Target, a thioredoxin fold domain-containing protein from Thiomonas: MLSLTAGVAWAETPLPPVQNLQQSALQAAAKDQPLIVMFSLPNCPFCEKLRRTQYQFMAKEGYVVQQIEITSRTPVTGFDGKPTTGVQLARQFGIRLAPTVLFFGPGGKEIGERITGAPTADFYGAFIDRALKESAQALKAKPGAA

Starting design, a 65-residue minibinder: MDVEIIKIDGNTVRAKTSDGYYWEISPDLDDDDFLYFQYDDDDDDLYLVIVKDDEEKFYKFKKIQ

The two are predicted to dock like this:
């Protein structure tokens, strides 16, 4: 593989947009993994940087990684099976800064420590590793009410 | 360049860039405002972008030290 830029238009590698949080959280839990959601904004350079350098590869490795546009008013299915929107989810989870990445179990329970902003690359992987470890531990404990 | 948010306390936002510098700004924040960072390598300037509805407003950080 000598070059990846073979004269095609610049390809973006976006994360799949959230469509159904309830289903996605169950899909991830079936693999003993959290649902990983990046809350993003359209013009956010650090959001794109994290998608390009980190989260697209986690998605390719089999993690369930999706994104929510914080200002979106397009309906999606929430964790309770009811319609919601990106802006409503951002408010529900107290998110103001993009990017913010949350680690969800079934029912929308936060099972790993959220990552706010874009910490230095030297430590960003450690934040992810810690959140994944916390999530796996939480999923092993029989979930009660969220 | 990477940017770590250190603290949002009332109207004060503090950040650290991966080159070791600290930055501070005290914009007029509404609780409903959404935020992101933009760093300009050419001018070594850090901006807080405040998003309200569909409108973006750019506020330049002051480098501390």

All structures and outcomes here come from computation, and none has been measured by experiment.

## Design 1: Gln38 and Asp54

The binder's Gln38, which rests against the target's Pro45, is mutated to Ser, and Asp54, which grazes the target's Arg73, to Lys. By the model's reckoning, the variant binds about as well as the starting design, which remains the working design. Ser38 only brushes Pro45 and Lys54 has no stable partner, suggesting that neither original contact contributes much.

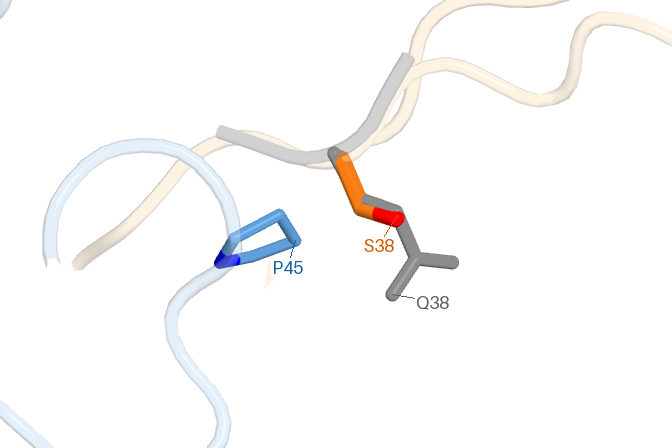
Gln38 to Ser beside the target's Pro45, with the old side chain gray, the new one orange and the target blue. These views use one predicted model apiece and draw its polar contacts as dashes; some don't hold up in repeat predictions, and the text doesn't count them.

## Design 2: Phe61

Phe61, a binder loop residue with no lasting target contact, is mutated to Met. The predicted grip stays about as it was, and the mutation is set aside. Met61 also stays clear of the target. The binder's Tyr36 loses its hydrogen bond to the backbone of the target's Asn43, at no evident cost.

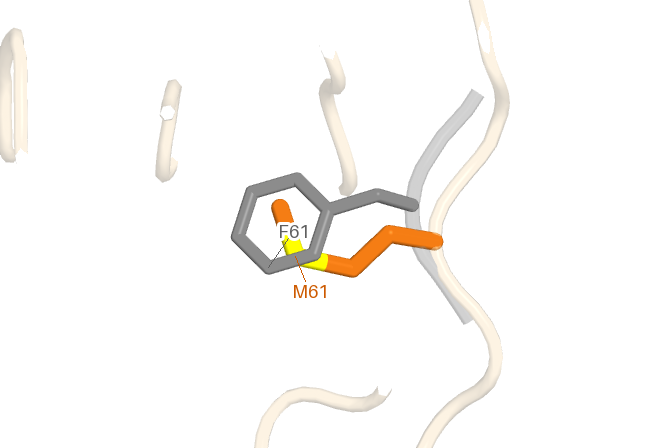
Phe61 to Met, with no target residue near enough to draw.

## Design 3: Asp30 and Gln38

The binder's Asp30, whose backbone hydrogen-bonds to the target's Arg96, becomes Glu, and Gln38, against the target's Pro45, becomes Phe. Once these mutations are made, the binder is expected to hold about as tightly as the working design, which stands. Glu30 keeps the bond, as a backbone contact allows. Phe38 hardly reaches Pro45, so its ring seems to find little to cover.

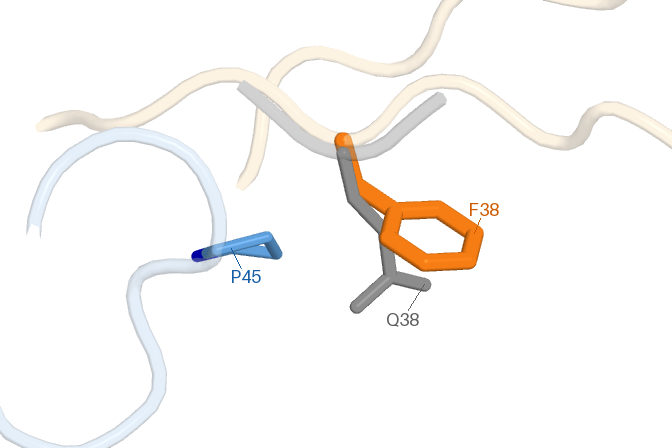
Gln38 to Phe beside the target's Pro45.

## Design 4: Asp2, Phe34 and Gln38

The mutations are Asp2 to Glu, Phe34 to Val and Gln38 to Phe. Asp2 forms a salt bridge with the target's Lys49, touches Thr120 and hydrogen-bonds to the Ala121 backbone. Phe34, on the binder's fourth strand, sits among the target's Ile70, Thr71, Val87, Ala90 and Arg96, while Gln38 meets Pro45. The model rates this variant a weaker binder, and it is dropped.

Glu2 keeps the old contacts and Phe38 again skims Pro45, but Val34 reaches only the target's Leu41 and Ile70. Valine may be too short for this largely nonpolar pocket, though it is not tested alone.

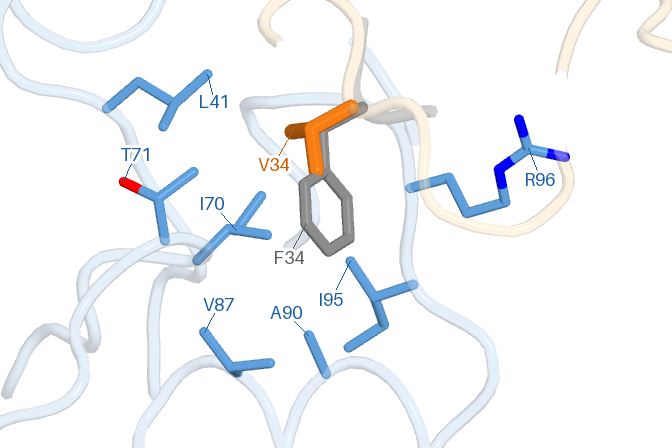
Phe34 to Val among the target's Leu41, Ile70, Thr71, Val87, Ala90 and Arg96.

## Design 5: Ile5, Leu35 and Phe37

The binder is altered by Ile5 to Phe, Leu35 to Asn and Phe37 to Trp. All three original residues lie against the target's Leu97. Leu35 also pairs its backbone with the target's Arg96 and Ala98, and Phe37 contacts Phe46. The predicted grip is greatly loosened, and the mutations are discarded.

The model cannot place this variant reliably. Adding a polar amide and two larger rings plausibly disrupts the hydrophobic cluster around Leu97, but the blame cannot be divided.

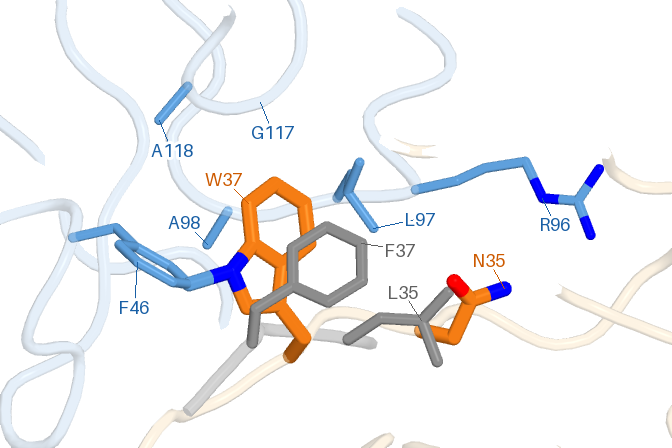
Phe37 to Trp and Leu35 to Asn near the target's Phe46, Arg96, Leu97 and Ala98.

## Design 6: Phe34 and Asp54

The binder's Phe34, in the pocket lined by the target's Ile70, Val87 and Ala90, becomes Tyr, and Asp54, at the fringe near the target's Arg73, becomes Glu. So altered, the binder is expected to hold more loosely than the working design, which is retained.

Tyr34 touches the target's Ile70, Thr71 and Arg96 but misses Val87 and Ala90, and Glu54 has no stable contact. The binder's Asp31 loses its backbone bond to Arg96, and Gln38 its packing on Pro45. The added hydroxyl may suit the nonpolar pocket poorly and shift the strand.

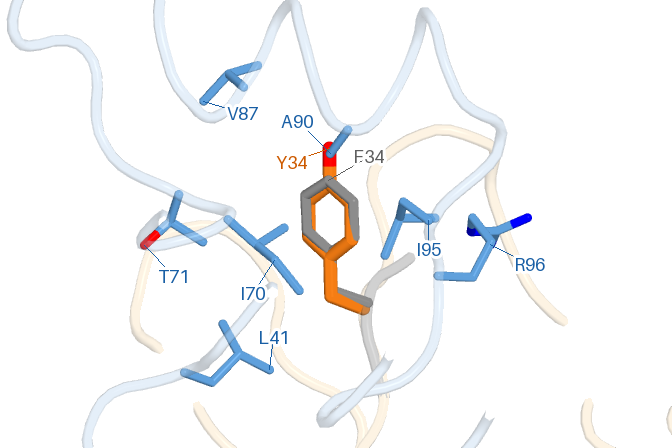
Phe34 to Tyr among the target's Ile70, Thr71, Val87, Ala90 and Arg96.

## Design 7: Ser18

Ser18, in a binder loop that grazes the target's Thr120, is mutated to Thr. By the model's reckoning, this binder roughly equals the working design and does not replace it. Thr18 packs against Thr120, but one extra methyl group probably buries too little surface to matter.

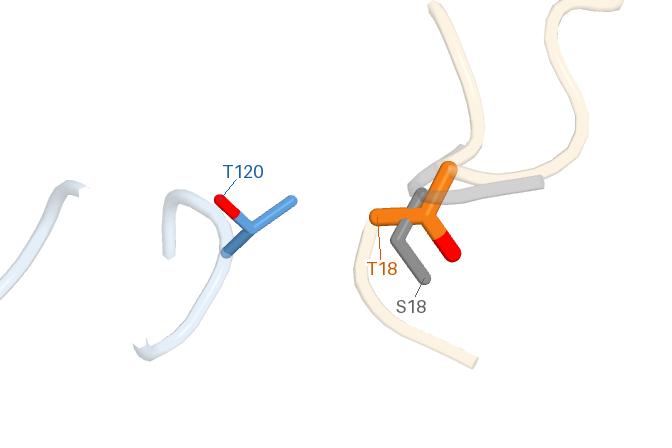
Ser18 to Thr beside the target's Thr120.

## Design 8: Asp2, Val3 and Leu35

The mutations are Asp2 to Leu, Val3 to Phe and Leu35 to Gln. Asp2 engages the target's Lys49, Thr120 and Ala121, Val3 leans on its Phe46, and Leu35 lies along its Arg96 to Ala98. The computed grip is much looser, and the variant is abandoned.

No dependable binding position emerges. As in design 5, a polar residue replaces Leu35, which hints that the target's Leu97 needs a hydrophobic partner. Crowding by Phe3 or the loss of polar contacts at position 2 could also contribute.

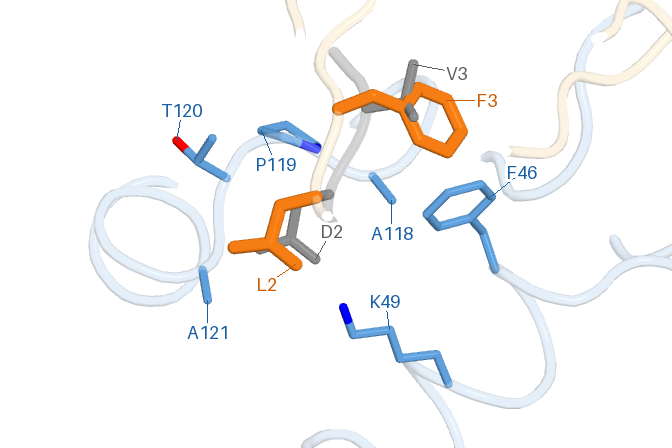
Asp2 to Leu and Val3 to Phe, laid onto the earlier design's pose near the target's Phe46, Lys49 and Thr120.

## Design 9: Asp2

The binder's Asp2, salt-bridged to the target's Lys49 and in contact with Thr120 and Ala121, is mutated to Asn. With this mutation, the binder is predicted to grip more tightly, and it becomes the working design.

Asn2 gives up the salt bridge, packs against the target's Ala118 and hydrogen-bonds to the backbone of Pro119. A neutral amide can donate hydrogen bonds and is cheaper to strip of water than a carboxylate, which may let it settle closer to this loop.

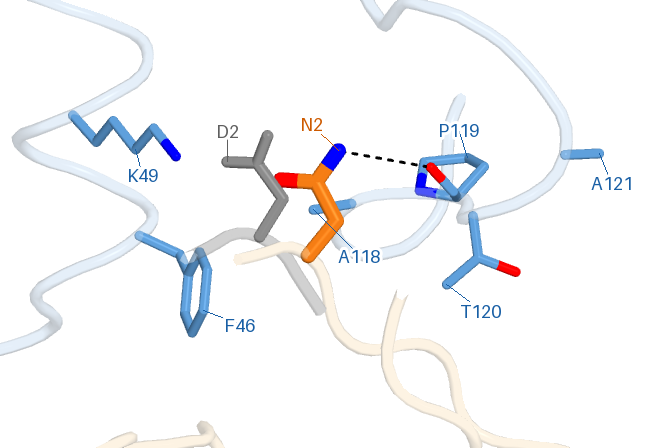
Asp2 to Asn near the target's Lys49, Ala118, Pro119 and Thr120.

## Design 10: Leu29, Asp30 and Val51

The mutations are Leu29 to Phe, Asp30 to Glu and Val51 to Ala. Leu29 brushes the target's Arg96, Asp30 bonds to it through the backbone, and Val51 lightly touches the target's Leu41 and Thr71. The model judges this a far weaker binder, and the working design stands.

The variant has no trustworthy placement, and such modest original contacts do not explain why. Glu30 was tolerated in design 3, so Phe29 or Ala51 may be disturbing the binder's own packing.

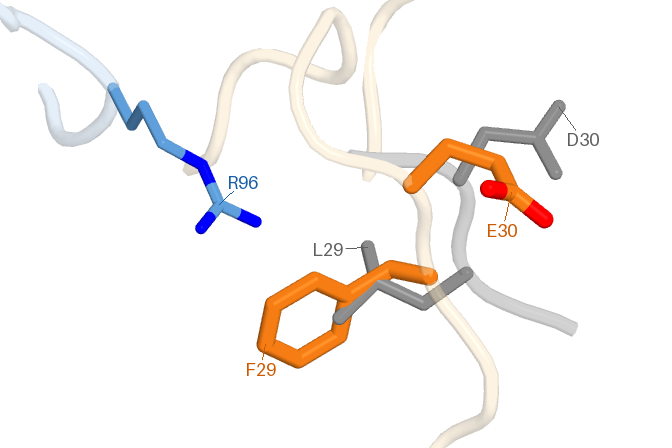
Asp30 to Glu and Leu29 to Phe near the target's Arg96.

## Design 11: Met1 and Ile5

The binder is altered by Met1 to Gln and Ile5 to Pro. Met1 skims the target's Phe46 and Lys49, while Ile5, on the binder's first strand, contacts the target's Leu97. The modelled grip tightens, and both mutations enter the working design.

Gln1 stays as peripheral as Met1. Pro5 keeps Leu97 and adds the target's Thr116, and the binder's Leu29 now packs against Arg96. Proline's compact, rigid ring may seat the strand better, although its effect is not separated from that of Gln1.

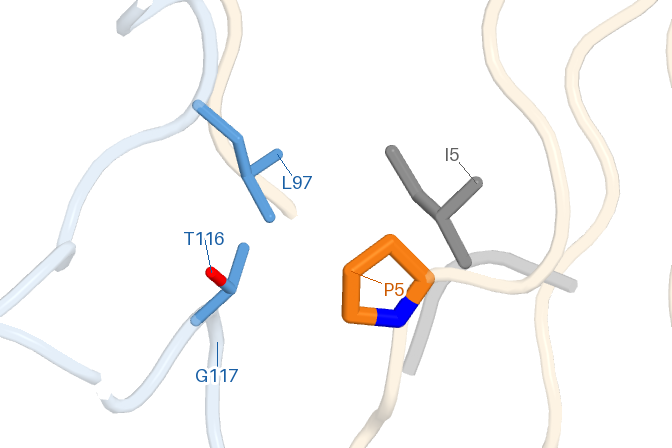
Ile5 to Pro beside the target's Leu97, Thr116 and Gly117.

## Design 12: Asp33

The binder's Asp33, whose backbone hydrogen-bonds to the target's Arg96, becomes Ala. The binder is then expected to hold about as tightly as the working design, which is unchanged. Ala33 makes the same bond, so the carboxylate appears dispensable.

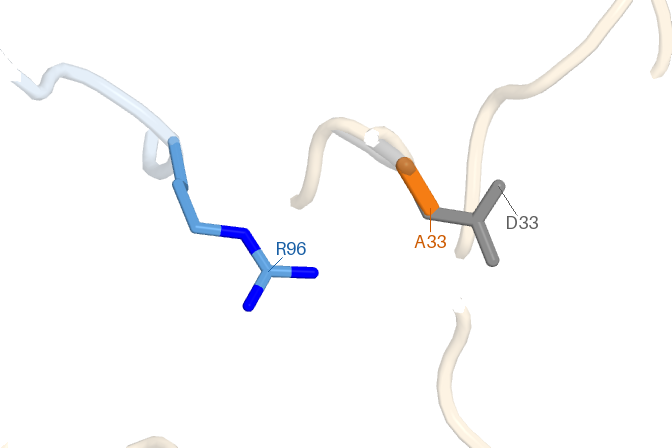
Asp33 to Ala beside the target's Arg96.

## Design 13: Asp33 and Lys60

Asp33 to Ala, at that backbone contact with the target's Arg96, is combined with Lys60 to Leu, at a binder strand position with no regular target contact. By the model's reckoning, binding is about the same, and neither mutation is adopted. The Arg96 bond persists and Leu60 stays out of the interface, which probably explains the indifference.

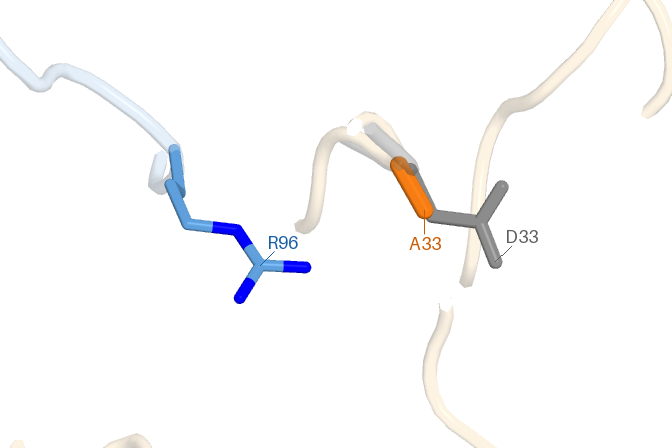
Asp33 to Ala near the target's Arg96, in the variant carrying Leu60.

## Design 14: Gly10, Asp33 and Gln38

The mutations are Gly10 to Asn, Asp33 to Ala and Gln38 to Asp. Gly10, in a binder loop, has no stable target contact, Asp33 bonds to the target's Arg96 through its backbone, and Gln38 rests on the target's Pro45. The predicted grip is tightened, and all three are carried into the working design.

Asn10 gains a hydrogen bond to Arg96, while Ala33 and Asp38 keep the old contacts. The binder's Leu29 packing and Asp31 backbone bond to Arg96 are lost. Since Ala33 alone made little difference, Asn10's new bond is a plausible source of the gain, but Asp38 cannot be excluded.

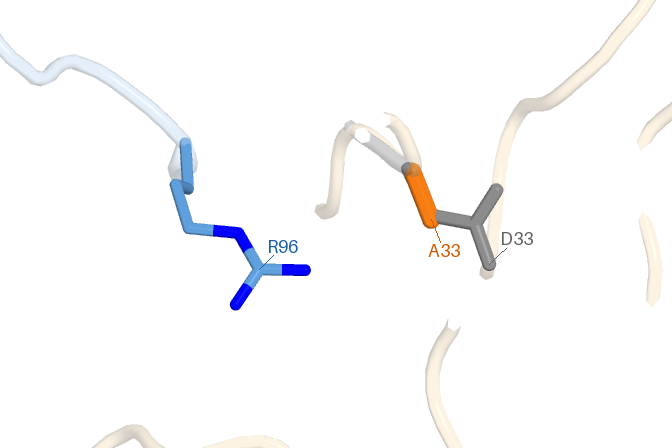
Asp33 to Ala near the target's Arg96, in the variant carrying Asn10 and Asp38.

## Design 15: Asp32 and Tyr36

The binder's Asp32, backbone-bonded to the target's Arg91, becomes Gln, and Tyr36 becomes Trp. Tyr36 lies against the target's Leu41, Asn43, Cys44, Pro45 and Ala98 and hydrogen-bonds to the Asn43 backbone. Once these mutations are made, the binder is predicted to hold far more loosely, and it is set aside.

Gln32 adds packing and a side-chain hydrogen bond with Arg91. Trp36, however, loses Ala98 and the Asn43 bond, and the binder's Val51 comes away from Leu41. Design 2 lost that bond harmlessly, so a poor fit of the larger ring seems likelier, though Gln32 may share responsibility.

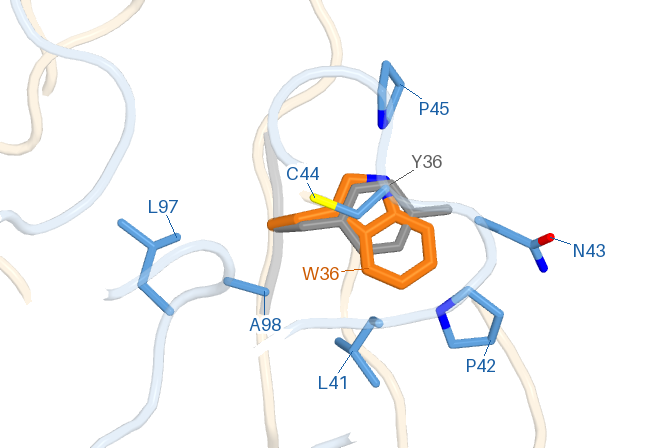
Tyr36 to Trp near the target's Leu41, Asn43, Cys44, Pro45 and Ala98.

## Design 16: Val3, Glu4 and Tyr36

The mutations are Val3 to Ile, Glu4 to Gln and Tyr36 to Lys. Val3 touches the target's Phe46 and pairs its backbone with Ala118, Glu4 grazes Ala118 and Pro119, and Tyr36 spans the site between the target's Leu41, Pro45 and Ala98. The model rates the variant a weaker binder, and the working design stays.

Ile3 preserves its contacts and Gln4 remains marginal. Lys36 hydrogen-bonds to the backbones of the target's Pro42 and Asn43 but leaves Pro45 and Ala98. The binder's Glu56 loses its bond to Asn43, and Asn2 trades packing on Ala118 for a hydrogen bond. Like Trp, Lys misses Ala98, suggesting that tyrosine's shape matters more than extra polar bonds.

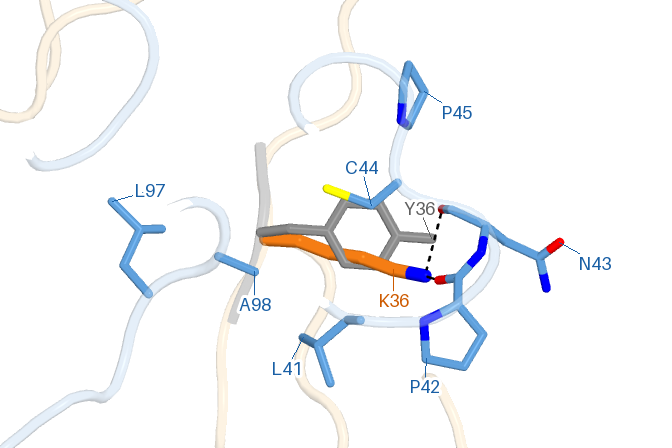
Tyr36 to Lys near the target's Pro42, Asn43, Pro45 and Ala98.

## Design 17: Leu29, Asp32 and Val51

The binder is altered by Leu29 to Gln, Asp32 to Phe and Val51 to Leu. The originals respectively brush the target's Arg96, bond through the backbone to its Arg91 and contact its Leu41. The computed grip loosens, and the mutations are left behind.

Gln29 loses touch with the target, Phe32 leaves Arg91 to lie against Arg96, and Leu51 moves from Leu41 to Thr71. The binder's Asn10 and Asp30 lose their bonds to Arg96, and Phe34 loses contact with Arg91. Disruption around these arginines is a likely cause, though no single mutation is isolated.

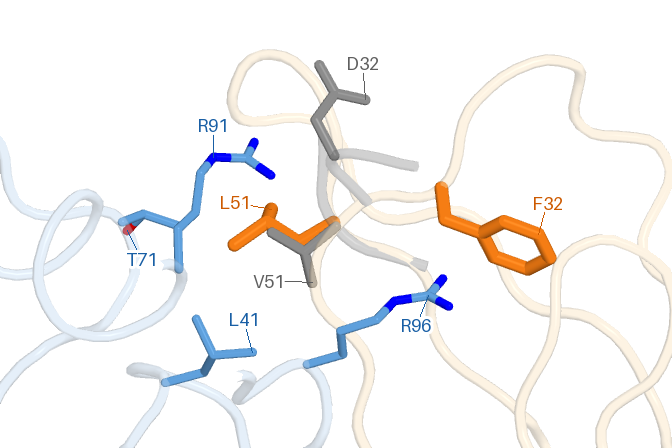
Val51 to Leu and Asp32 to Phe near the target's Leu41, Thr71, Arg91 and Arg96.

## Design 18: Phe34

The binder's Phe34, now touching the target's Leu41, Ile70, Thr71, Val87, Ala90, Arg91 and Arg96, is mutated to Leu. The binder is expected to grip about as tightly as before, and Phe34 is kept.

Leu34 reaches only Leu41 and Ile70, and the binder's Asp32 loses its backbone bond to Arg91. Val34 had the same partners in the weaker design 4, so contacts alone do not explain the difference. Leucine's greater bulk may suffice, or the other sequence differences may be responsible.

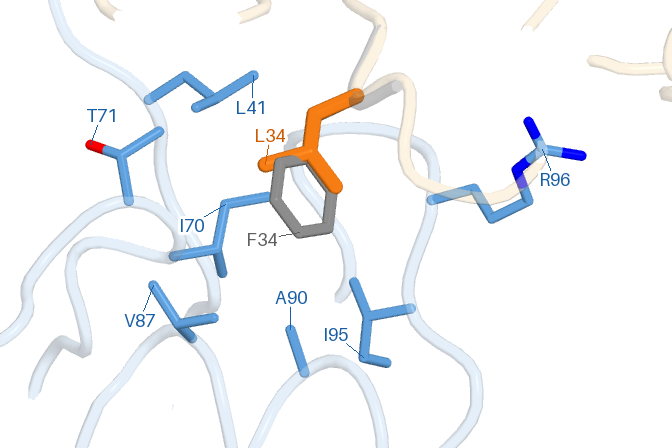
Phe34 to Leu among the target's Leu41, Ile70, Thr71, Val87, Ala90 and Arg96.

## The resulting binder

The best overall is design 14: QNVEPIKIDNNTVRAKTSDGYYWEISPDLDDDAFLYFDYDDDDDDLYLVIVKDDEEKFYKFKKIQ

It carries Met1 to Gln, Asp2 to Asn, Ile5 to Pro, Gly10 to Asn, Asp33 to Ala and Gln38 to Asp. It is predicted to bind far better than the starting design, with a confidently modelled interface.

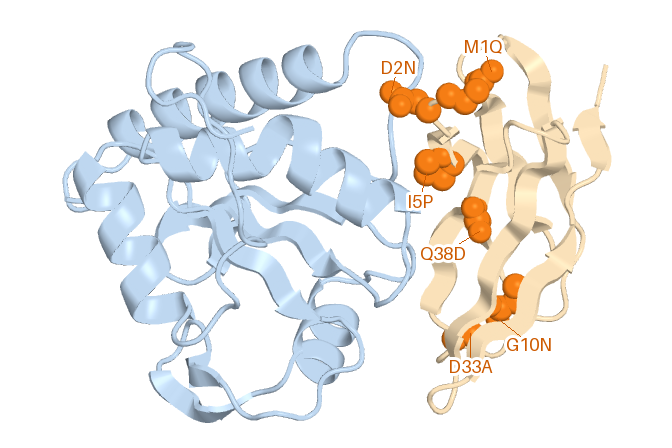
The final complex, with the target pale blue, the binder pale orange and the side chains that differ from the start as orange spheres.

## What this target wants

The predictions favor an interface built on the binder's fourth strand, with the backbone of position 35 paired to the target's Arg96 and Ala98. They favor a nonpolar side chain at 34, either Phe or Leu, and Tyr at 36 against the target's Leu41 to Pro45. Hydrophobic residues, here Val3, Pro5, Ile8, Leu35, Phe37 and Tyr39, cover the target's Phe46 and Leu97.

At the edges, neutral Asn is preferred to Asp at binder position 2, where it meets the target's Ala118 to Thr120 and, in the final model, hydrogen-bonds to Lys49. The best design also has Asn10 and the backbones of binder residues 30, 32 and 33 bonding to the target's Arg96 or Arg91. Binder positions 18, 33, 38, 54, 60 and 61 appear tolerant.

The predictions disfavor polar residues at binder position 35, Val or Tyr at 34, Trp or Lys at 36, larger rings crowded around the target's Phe46 and Leu97, and changing Leu29 and Val51 together. Each of these warnings comes from designs with several mutations, so none is established for a single residue.